Researcher: How does a small helical binder grip a surface where greasy side chains lie among amides, acids and exposed backbone? The target is a bacterial ABM domain-containing protein.

Its sequence is: MAIVVKYDVQGMDASRYDEIIRQLAAIGQGEPDGRMYHICYGDSERLQVIDVFEDYDRLNAFGQQLLPILQRLGIEVQPEAIEVYNIIEGRAD

The starting minibinder is: MTRLEELQAKLEELRAAVQAFIDADDDGSEAVRRERSRQMFPLGVSLNNAGVVVMRLEEEEGIDADAREAEIERLRAAMVAKYPSQ

The two are predicted to dock like this:
């Protein structure tokens, strides 16, 4: 069962977001197994994120890699994990 | 009680909750494993967030927070290890 994770992050600007992404990539987690989508949206001074994972096991494995990075950077996050009912892929040619 | 002492107490409550998660008996059922897997990320996040706030204040007061950071990492890893993916 796929999981949507909506992250509410206070004060996430592009510099902090890019640093998290760089650190994830540095440990081989730039394209983590089982994360189907990563969407970062909003103003560059107030970015928000939605992830979609294949299941809770994949979410938990990624969380083990993500949370130490957030802790070191002093970033608090308020995620909401919601079970997916359906995903319909669009066509964008 | 100081603000730091209050937040340290809340962090200890979360540490105890994580330890209880790690120590909990498990009948091996699919339902129990599924519920535990669902709880793991929110619990890990709660521990992380409380740790961030406490460590920030400790560092501001000149208290070394390295041991706390390491303990939080150890607890989170132990949660994941209890219910490993496939």
């Amino acid at each position: 069962m796929a999981i949507v994770v909506k992250y509410d992050v206070q004060g996430m600007d592009a510099s902090r977001y890019d640093e998290i992404i760089r650190q994830l990539a540095a440990i081989g987690q730039g394209e983590p197994d089982g994360r189907m989508y990563h969407i970062c949206y909003g103003d560059s001074e107030r970015l928000q994120v939605i992830d979609v994972f294949e299941d809770y096991d994949r979410l938990n494995a990624f969380g083990q890699q993500l949370l130490p990075i957030l802790q070191r950077l002093g970033i608090e996050v308020q995620p909401e994990a919601i079970e997916v009912y359906n995903i319909i892929e669009g066509r964008a040619d | 009680m100081t603000r730091l002492e209050e937040l340290q107490a809340k962090l200890e409550e979360l540490r105890a909750a994580v330890q209880a998660f790690i120590d909990a008996d498990d009948d091996g059922s699919e339902a129990v494993r599924r519920e535990r897997s669902r709880q793991m990320f929110p619990l890990g996040v709660s521990l992380n967030n409380a740790g961030v706030v406490v460590m920030r204040l400790e560092e501001e007061e000149g208290i070394d927070a390295d041991a706390r950071e390491a303990e939080i990492e150890r607890l989170r890893a132990a949660m994941v290890a209890k219910y490993p993916s496939q």

Modeller: It has to cover the nonpolar parts while giving buried polar groups partners. Every structure and outcome here is a computed prediction, untested by experiment. Initially, the binder's second helix lays F41 and V45 across target L59, G63, L67 and P79, while its N49 and R56 hydrogen-bond to a target loop's backbone. Its third helix meets target Q64, L67 and P68. Each step is compared with the reference, the best design so far, and all substitutions are in the binder.

Researcher: What does F41→H/V52→F do?

Modeller: Predicted binding is sharply reduced. H41 hydrogen-bonds to target Y7 but gives up G63, and F52 loses target Q71. A polar ring may suit the greasy patch poorly, though either substitution could be responsible.

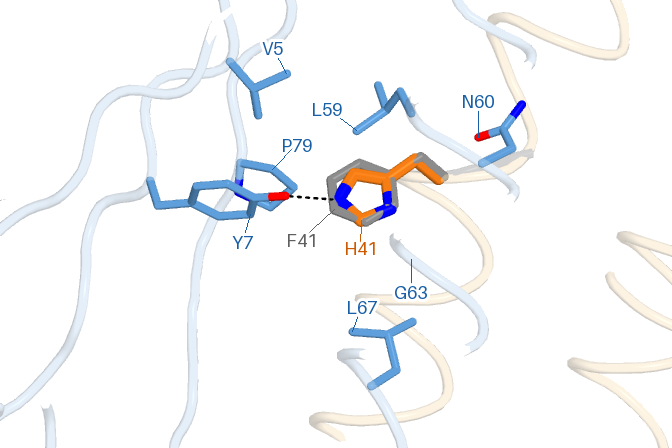
F41→H near target Y7, L59 and P79, with the old side chain gray, the new one orange and target residues blue. Each close-up shows one of several predicted models, with close polar atoms joined by dashes; the discussion ignores those that don't recur across predictions.

Researcher: And M40→F/V80→F on the starting design?

Modeller: This is predicted to improve binding, and it becomes the reference. F40 keeps methionine's contact with target N60 and adds Q64. F80 rests against that same glutamine, which valine only grazed. Flat rings plausibly cover these amides well, but their contributions cannot be separated. Binder Y83 also gains a hydrogen bond to target D57.

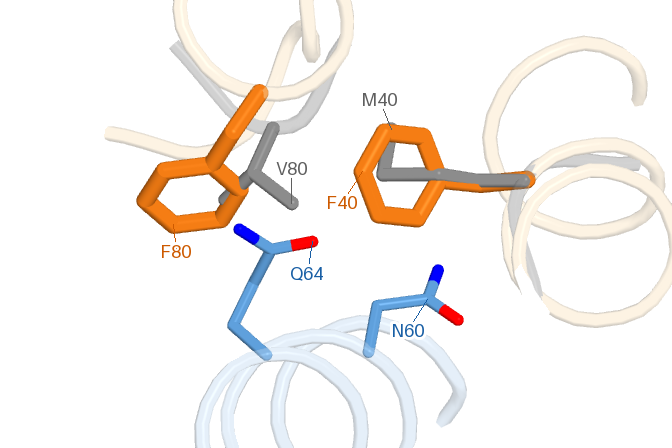
M40→F/V80→F beside target N60 and Q64.

Researcher: What about F40→W/V53→T?

Modeller: The variant is predicted to bind more weakly. W40 additionally reaches target G63, and T53 hydrogen-bonds to target E76, where valine simply made contact. However, binder V52, R76 and Y83 each lose a contact, so the larger ring may shift the fit.

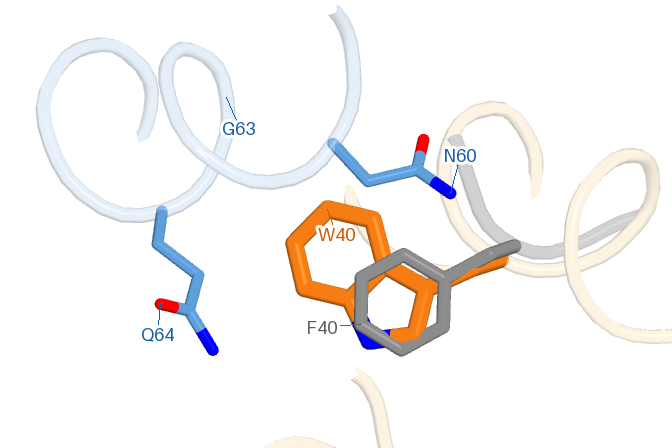
F40→W with target N60, G63 and Q64.

Researcher: How does F41→D/E69→Y fare?

Modeller: It is a large predicted loss. Phenylalanine covered target L59, G63 and P79, whereas D41 hardly reaches L59 and N60. A short, charged group probably leaves that patch bare, outweighing Y69's closer contact with target Q71.

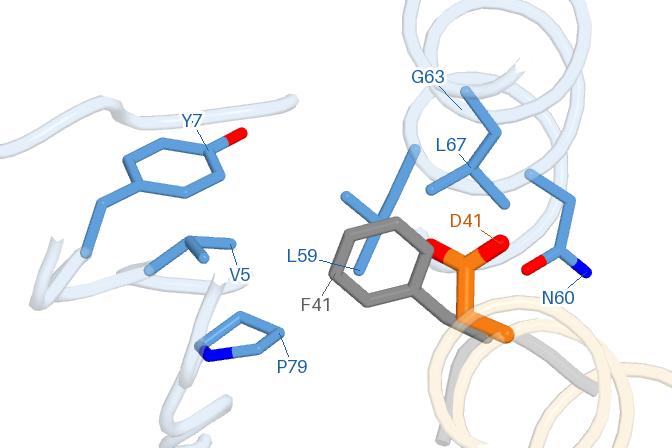
F41→D with target L59, N60, G63 and P79.

Researcher: What happens with R38→K/N48→Y?

Modeller: Predicted binding drops steeply, and no reliable bound arrangement emerges. In the reference, R38 lies against target Y56, while N48 touches target L67 and hydrogen-bonds to the backbone of target Q71 and I75. Tyrosine may be too bulky there, but the new contacts are unknown.

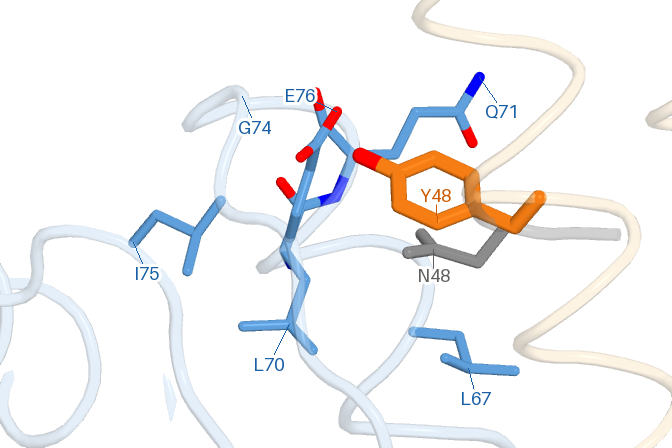
N48→Y near target L67, Q71 and I75.

Researcher: And R76→Y/F80→M?

Modeller: The pair is predicted to impair binding. Arginine lay along target Q64, L67 and P68 and hydrogen-bonded to Q71; tyrosine keeps only L67 and P68. M80 still meets target Q64, but binder Y83 lets go of target D57. Arginine's long stem and polar tip may be hard to replace.

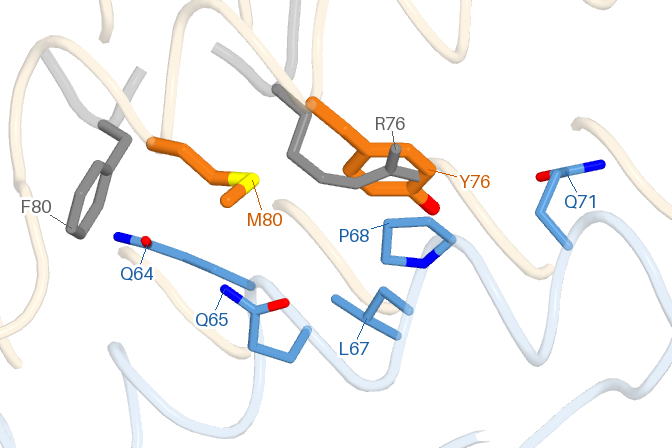
R76→Y/F80→M with target Q64, L67, P68 and Q71.

Researcher: What of F41→Y/F80→M?

Modeller: Predicted binding is reduced. Y41 retains target L59 and P79 but loses G63, and binder R76 loses its hydrogen bond to target Q71. M80 keeps target Q64, yet it is shared with the previous step, so the added hydroxyl cannot take the blame alone.

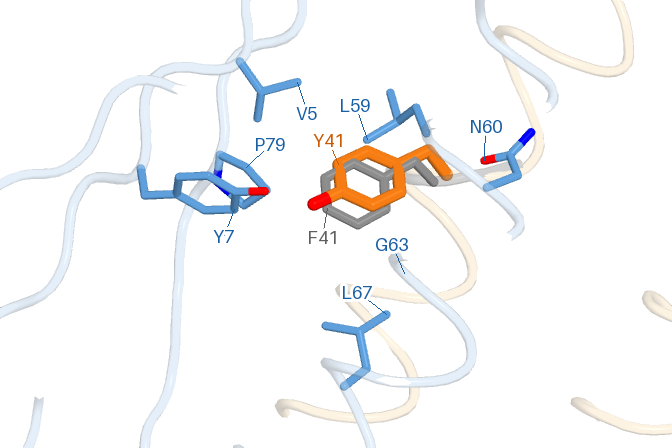
F41→Y with target L59, G63 and P79.

Researcher: And F41→Y/E73→D?

Modeller: This is predicted to bind much more weakly. Y41 keeps phenylalanine's side-chain contacts, adds target L67 and hydrogen-bonds to target Y7. D73 bonds to target Q71, where glutamate had no lasting partner. These gains do not explain the result, though the salt bridge from binder R34 to target E83 disappears.

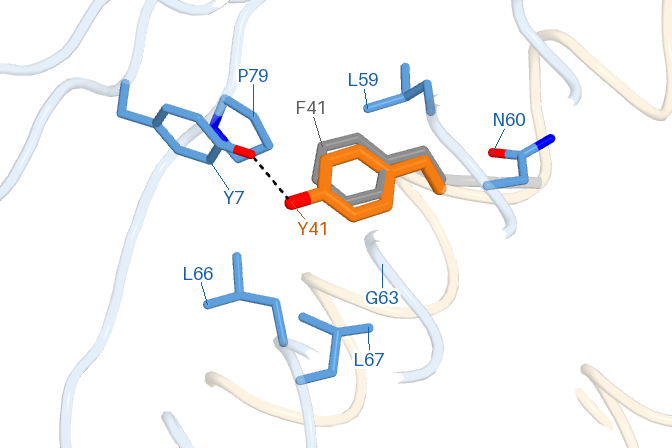
F41→Y with target Y7, L59, G63, L67 and P79.

Researcher: What does V45→T/E69→K do?

Modeller: Predicted binding is essentially unchanged, so the reference stays. Threonine, branched like valine, keeps target L67 and P79 while losing V77. Residue 69 only skims target Q71 with either charge, which may be why the reversal is tolerated.

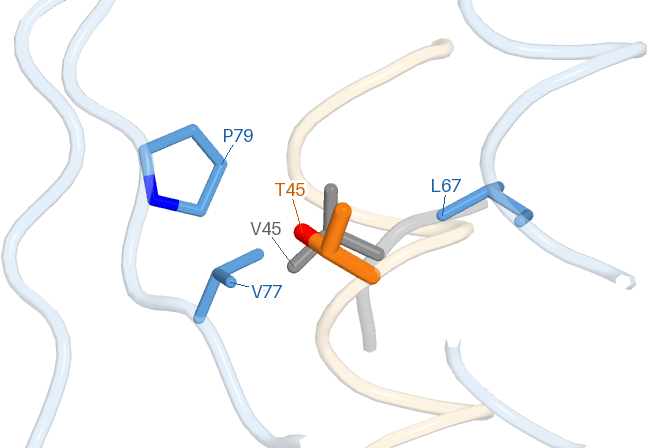
V45→T with target L67, V77 and P79.

Researcher: How about F40→Q/V53→E?

Modeller: Predicted binding holds about level, and neither is kept. Q40 trades contact with target Q64 for a hydrogen bond to target N60, while E53 puts a like charge near target E76. This suggests that position 40 can do without a ring.

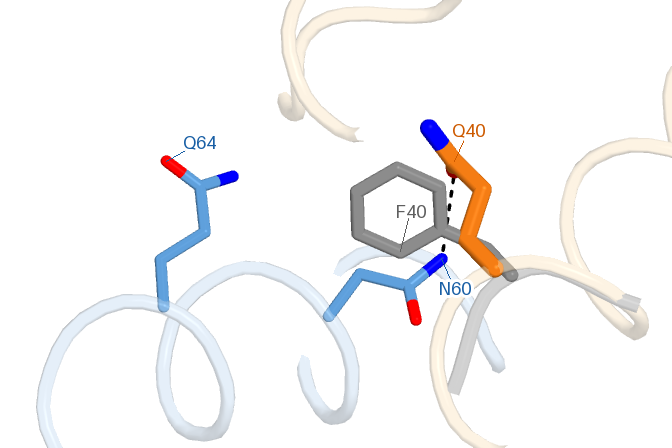
F40→Q beside target N60 and Q64.

Researcher: And E69→Y/F80→R?

Modeller: That gives a predicted loss. Y69 reaches beyond glutamate to touch target Q71 and hydrogen-bond to target R72. R80 still meets target Q64, but binder Y83 loses some contact with target D57. Giving up the ring at 80 may cost more than tyrosine adds.

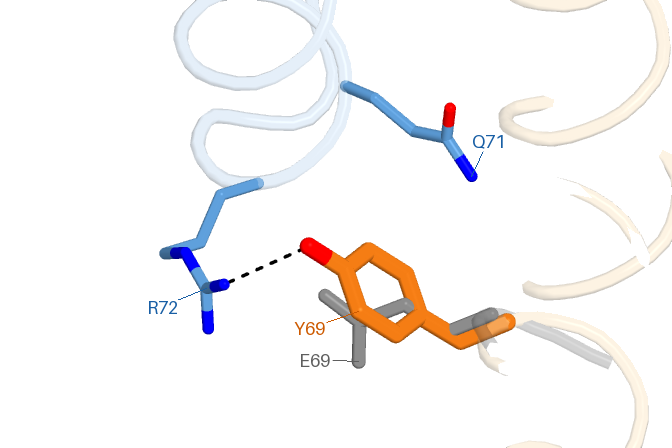
E69→Y beside target Q71 and R72.

Researcher: What comes of F41→A/N48→Q?

Modeller: It is predicted to impair binding severely, with no trustworthy placement of the binder. Alanine presumably cannot cover target L59 and P79, and glutamine's extra carbon may misplace the amide that bonded to the target backbone. Either could suffice.

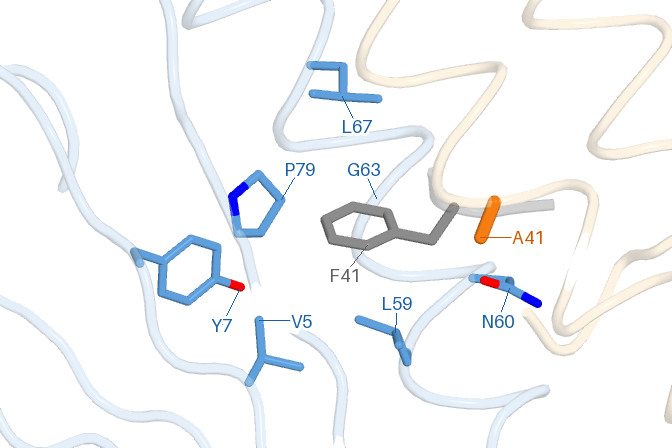
F41→A near target L59, G63 and P79, with the variant laid onto the earlier design's pose.

Researcher: What about F40→T/V52→Y?

Modeller: Weaker binding is predicted. T40 keeps target N60 but loses Q64, and Y52 keeps target G74 and E76 but loses Q71. Binder Y83 also leaves target D57. As with phenylalanine earlier, a ring at 52 may fit the loop less well than valine.

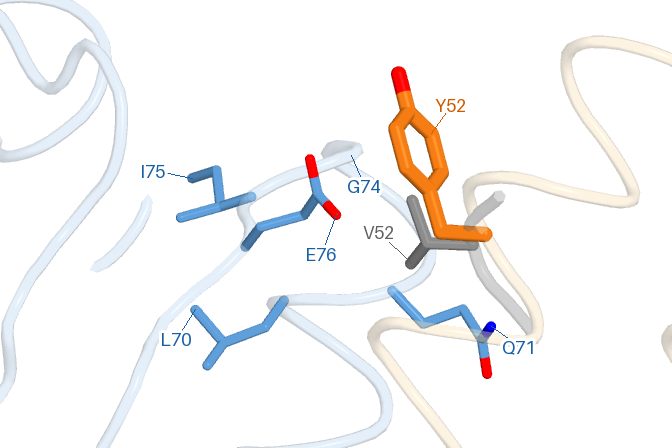
V52→Y with target Q71, G74 and E76.

Researcher: And R38→Q/R76→I?

Modeller: Predicted binding is reduced. Q38 still lies against target Y56, but I76 holds only target L67, dropping Q64, P68 and the hydrogen bond to Q71. Isoleucine's short reach and lack of a donor are the likelier cause.

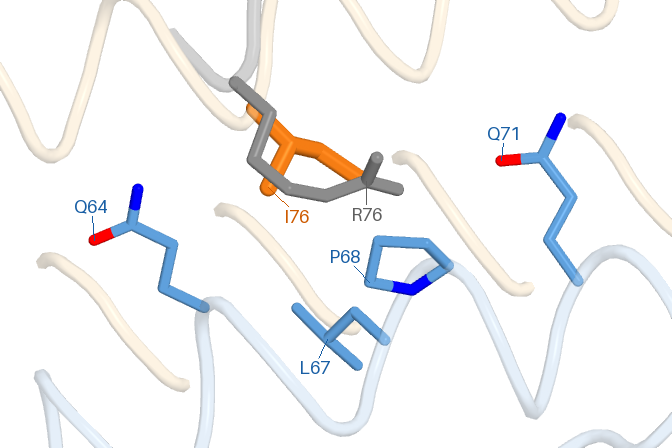
R76→I with target Q64, L67, P68 and Q71.

Researcher: How does S37→I/R76→Q fare?

Modeller: The predicted loss is large. I37 preserves serine's contact with target Y56 and the backbone hydrogen bond to target N60. Q76, however, scarcely reaches target L67, P68 or Q71. Polarity without arginine's length seems insufficient, although added bulk at 37 may contribute.

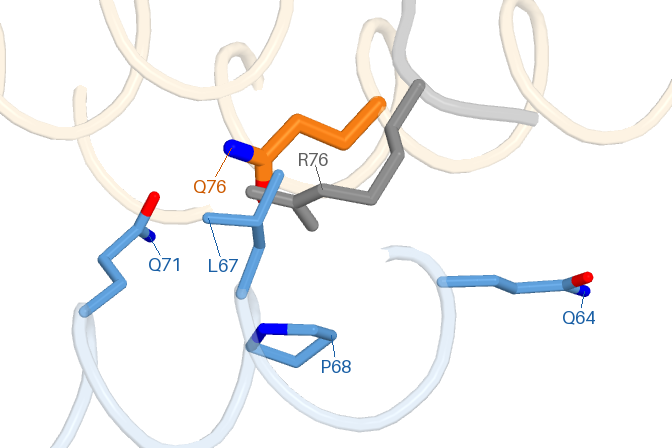
R76→Q with target L67, P68 and Q71.

Researcher: What does F41→L/R56→M do?

Modeller: The design is predicted to bind far more weakly. Leucine touches target L59 and P79 but misses G63, while M56 loses arginine's faint contact with target G74 and E76. Glycine leaves the helix surface open, and a broad ring may fill that space better.

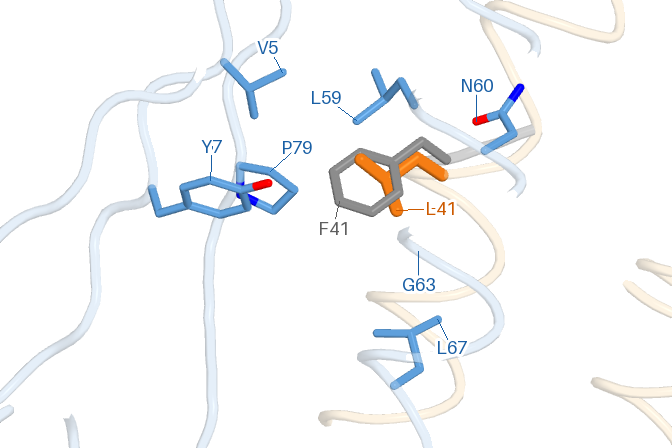
F41→L with target L59, G63 and P79.

Researcher: And N48→K/V53→Y?

Modeller: Predicted binding is greatly reduced. K48 touches target Q71 but loses L67 and asparagine's bonds to the target backbone. Y53 adds a hydrogen bond to target E76, yet binder N49 and V52 lose contact with that residue. The larger side chains may unseat the helix from the loop.

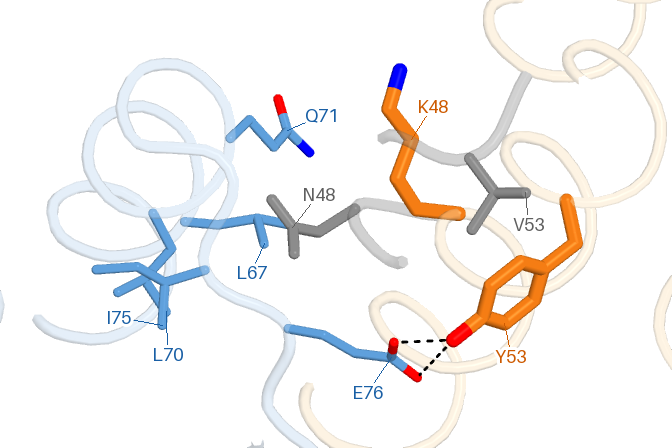
N48→K/V53→Y with target L67, Q71, I75 and E76.

Researcher: What about R38→F/F80→I?

Modeller: They are predicted to impair binding strongly. F38 still meets target Y56 and I80 still meets target Q64, while binder S37 and Y83 lose contact with target Y56 and D57, respectively. Milder setbacks show those losses too, so the contacts leave the size unexplained.

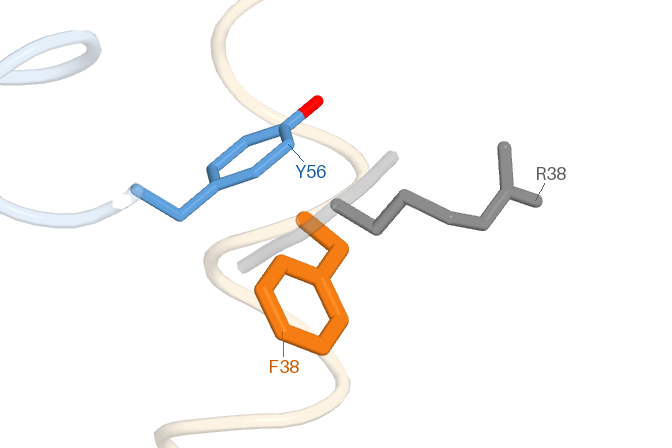
R38→F beside target Y56.

Researcher: And M79→L/P84→N?

Modeller: Predicted binding is improved, making this the reference. N84 hydrogen-bonds to target Q64, where proline had no stable contact. Neither residue at 79 engages the target steadily, so any effect there is probably indirect. Binder R38 also takes over from R34 in pairing with target E83. The new amide pairing is a plausible cause, though it is not isolated.

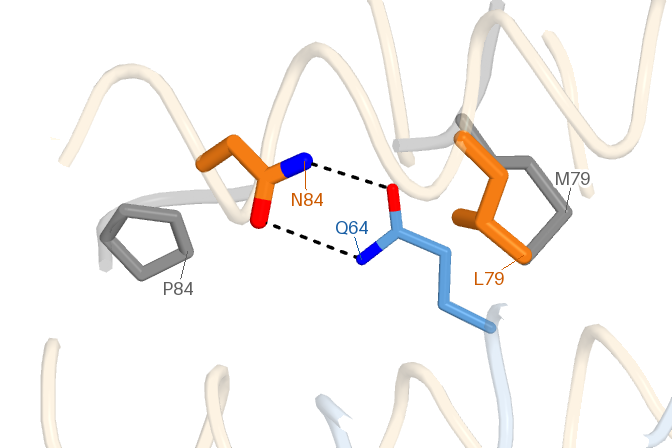
P84→N/M79→L with target Q64, the old binder laid onto the new pose.

Researcher: Which design is best overall?

Modeller: This one, carrying M40→F/M79→L/V80→F/P84→N. It is predicted to bind much more tightly than the start, with a confidently modelled interface.

Its sequence is: MTRLEELQAKLEELRAAVQAFIDADDDGSEAVRRERSRQFFPLGVSLNNAGVVVMRLEEEEGIDADAREAEIERLRAALFAKYNSQ

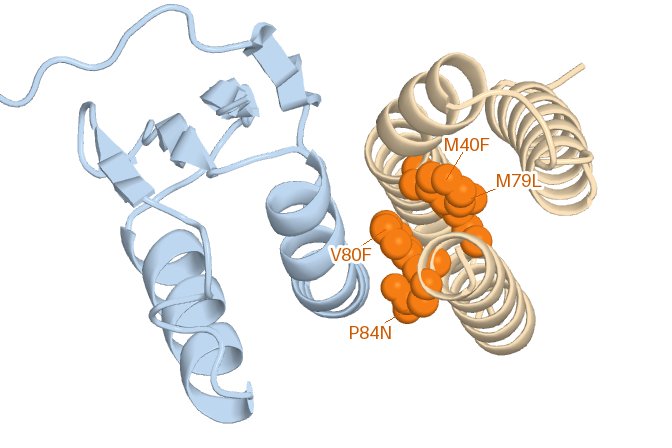
The whole final complex, with the target pale blue, the binder pale orange and side chains that differ from the start as orange spheres.

Researcher: What does this target want from a binder?

Modeller: The predictions favor a nonpolar centre with well-fitted polar groups around it, though paired substitutions make each assignment an inference. At the centre, they favor phenylalanine at binder position 41, over target L59, G63, L67 and P79, with a small branched residue at 45. Along the target's helix end and loop, they favor compact asparagine at 48, with N49 and R56 bonding to the backbone and valine at 52.

On the binder's third helix, arginine at 76 spans target L67 and P68 to reach Q71. Phenylalanine at 80 and asparagine at 84 engage target Q64, and Y83 bonds to target D57. Binder R38 suits target Y56 and E83, while positions 40 and 69 appear more forgiving.

The predictions disfavor smaller or more polar residues at 41, larger ones at 48 or 52, and replacing binder R76 or F80. An extra hydrogen bond seldom appears to help when it comes at the expense of that existing fit.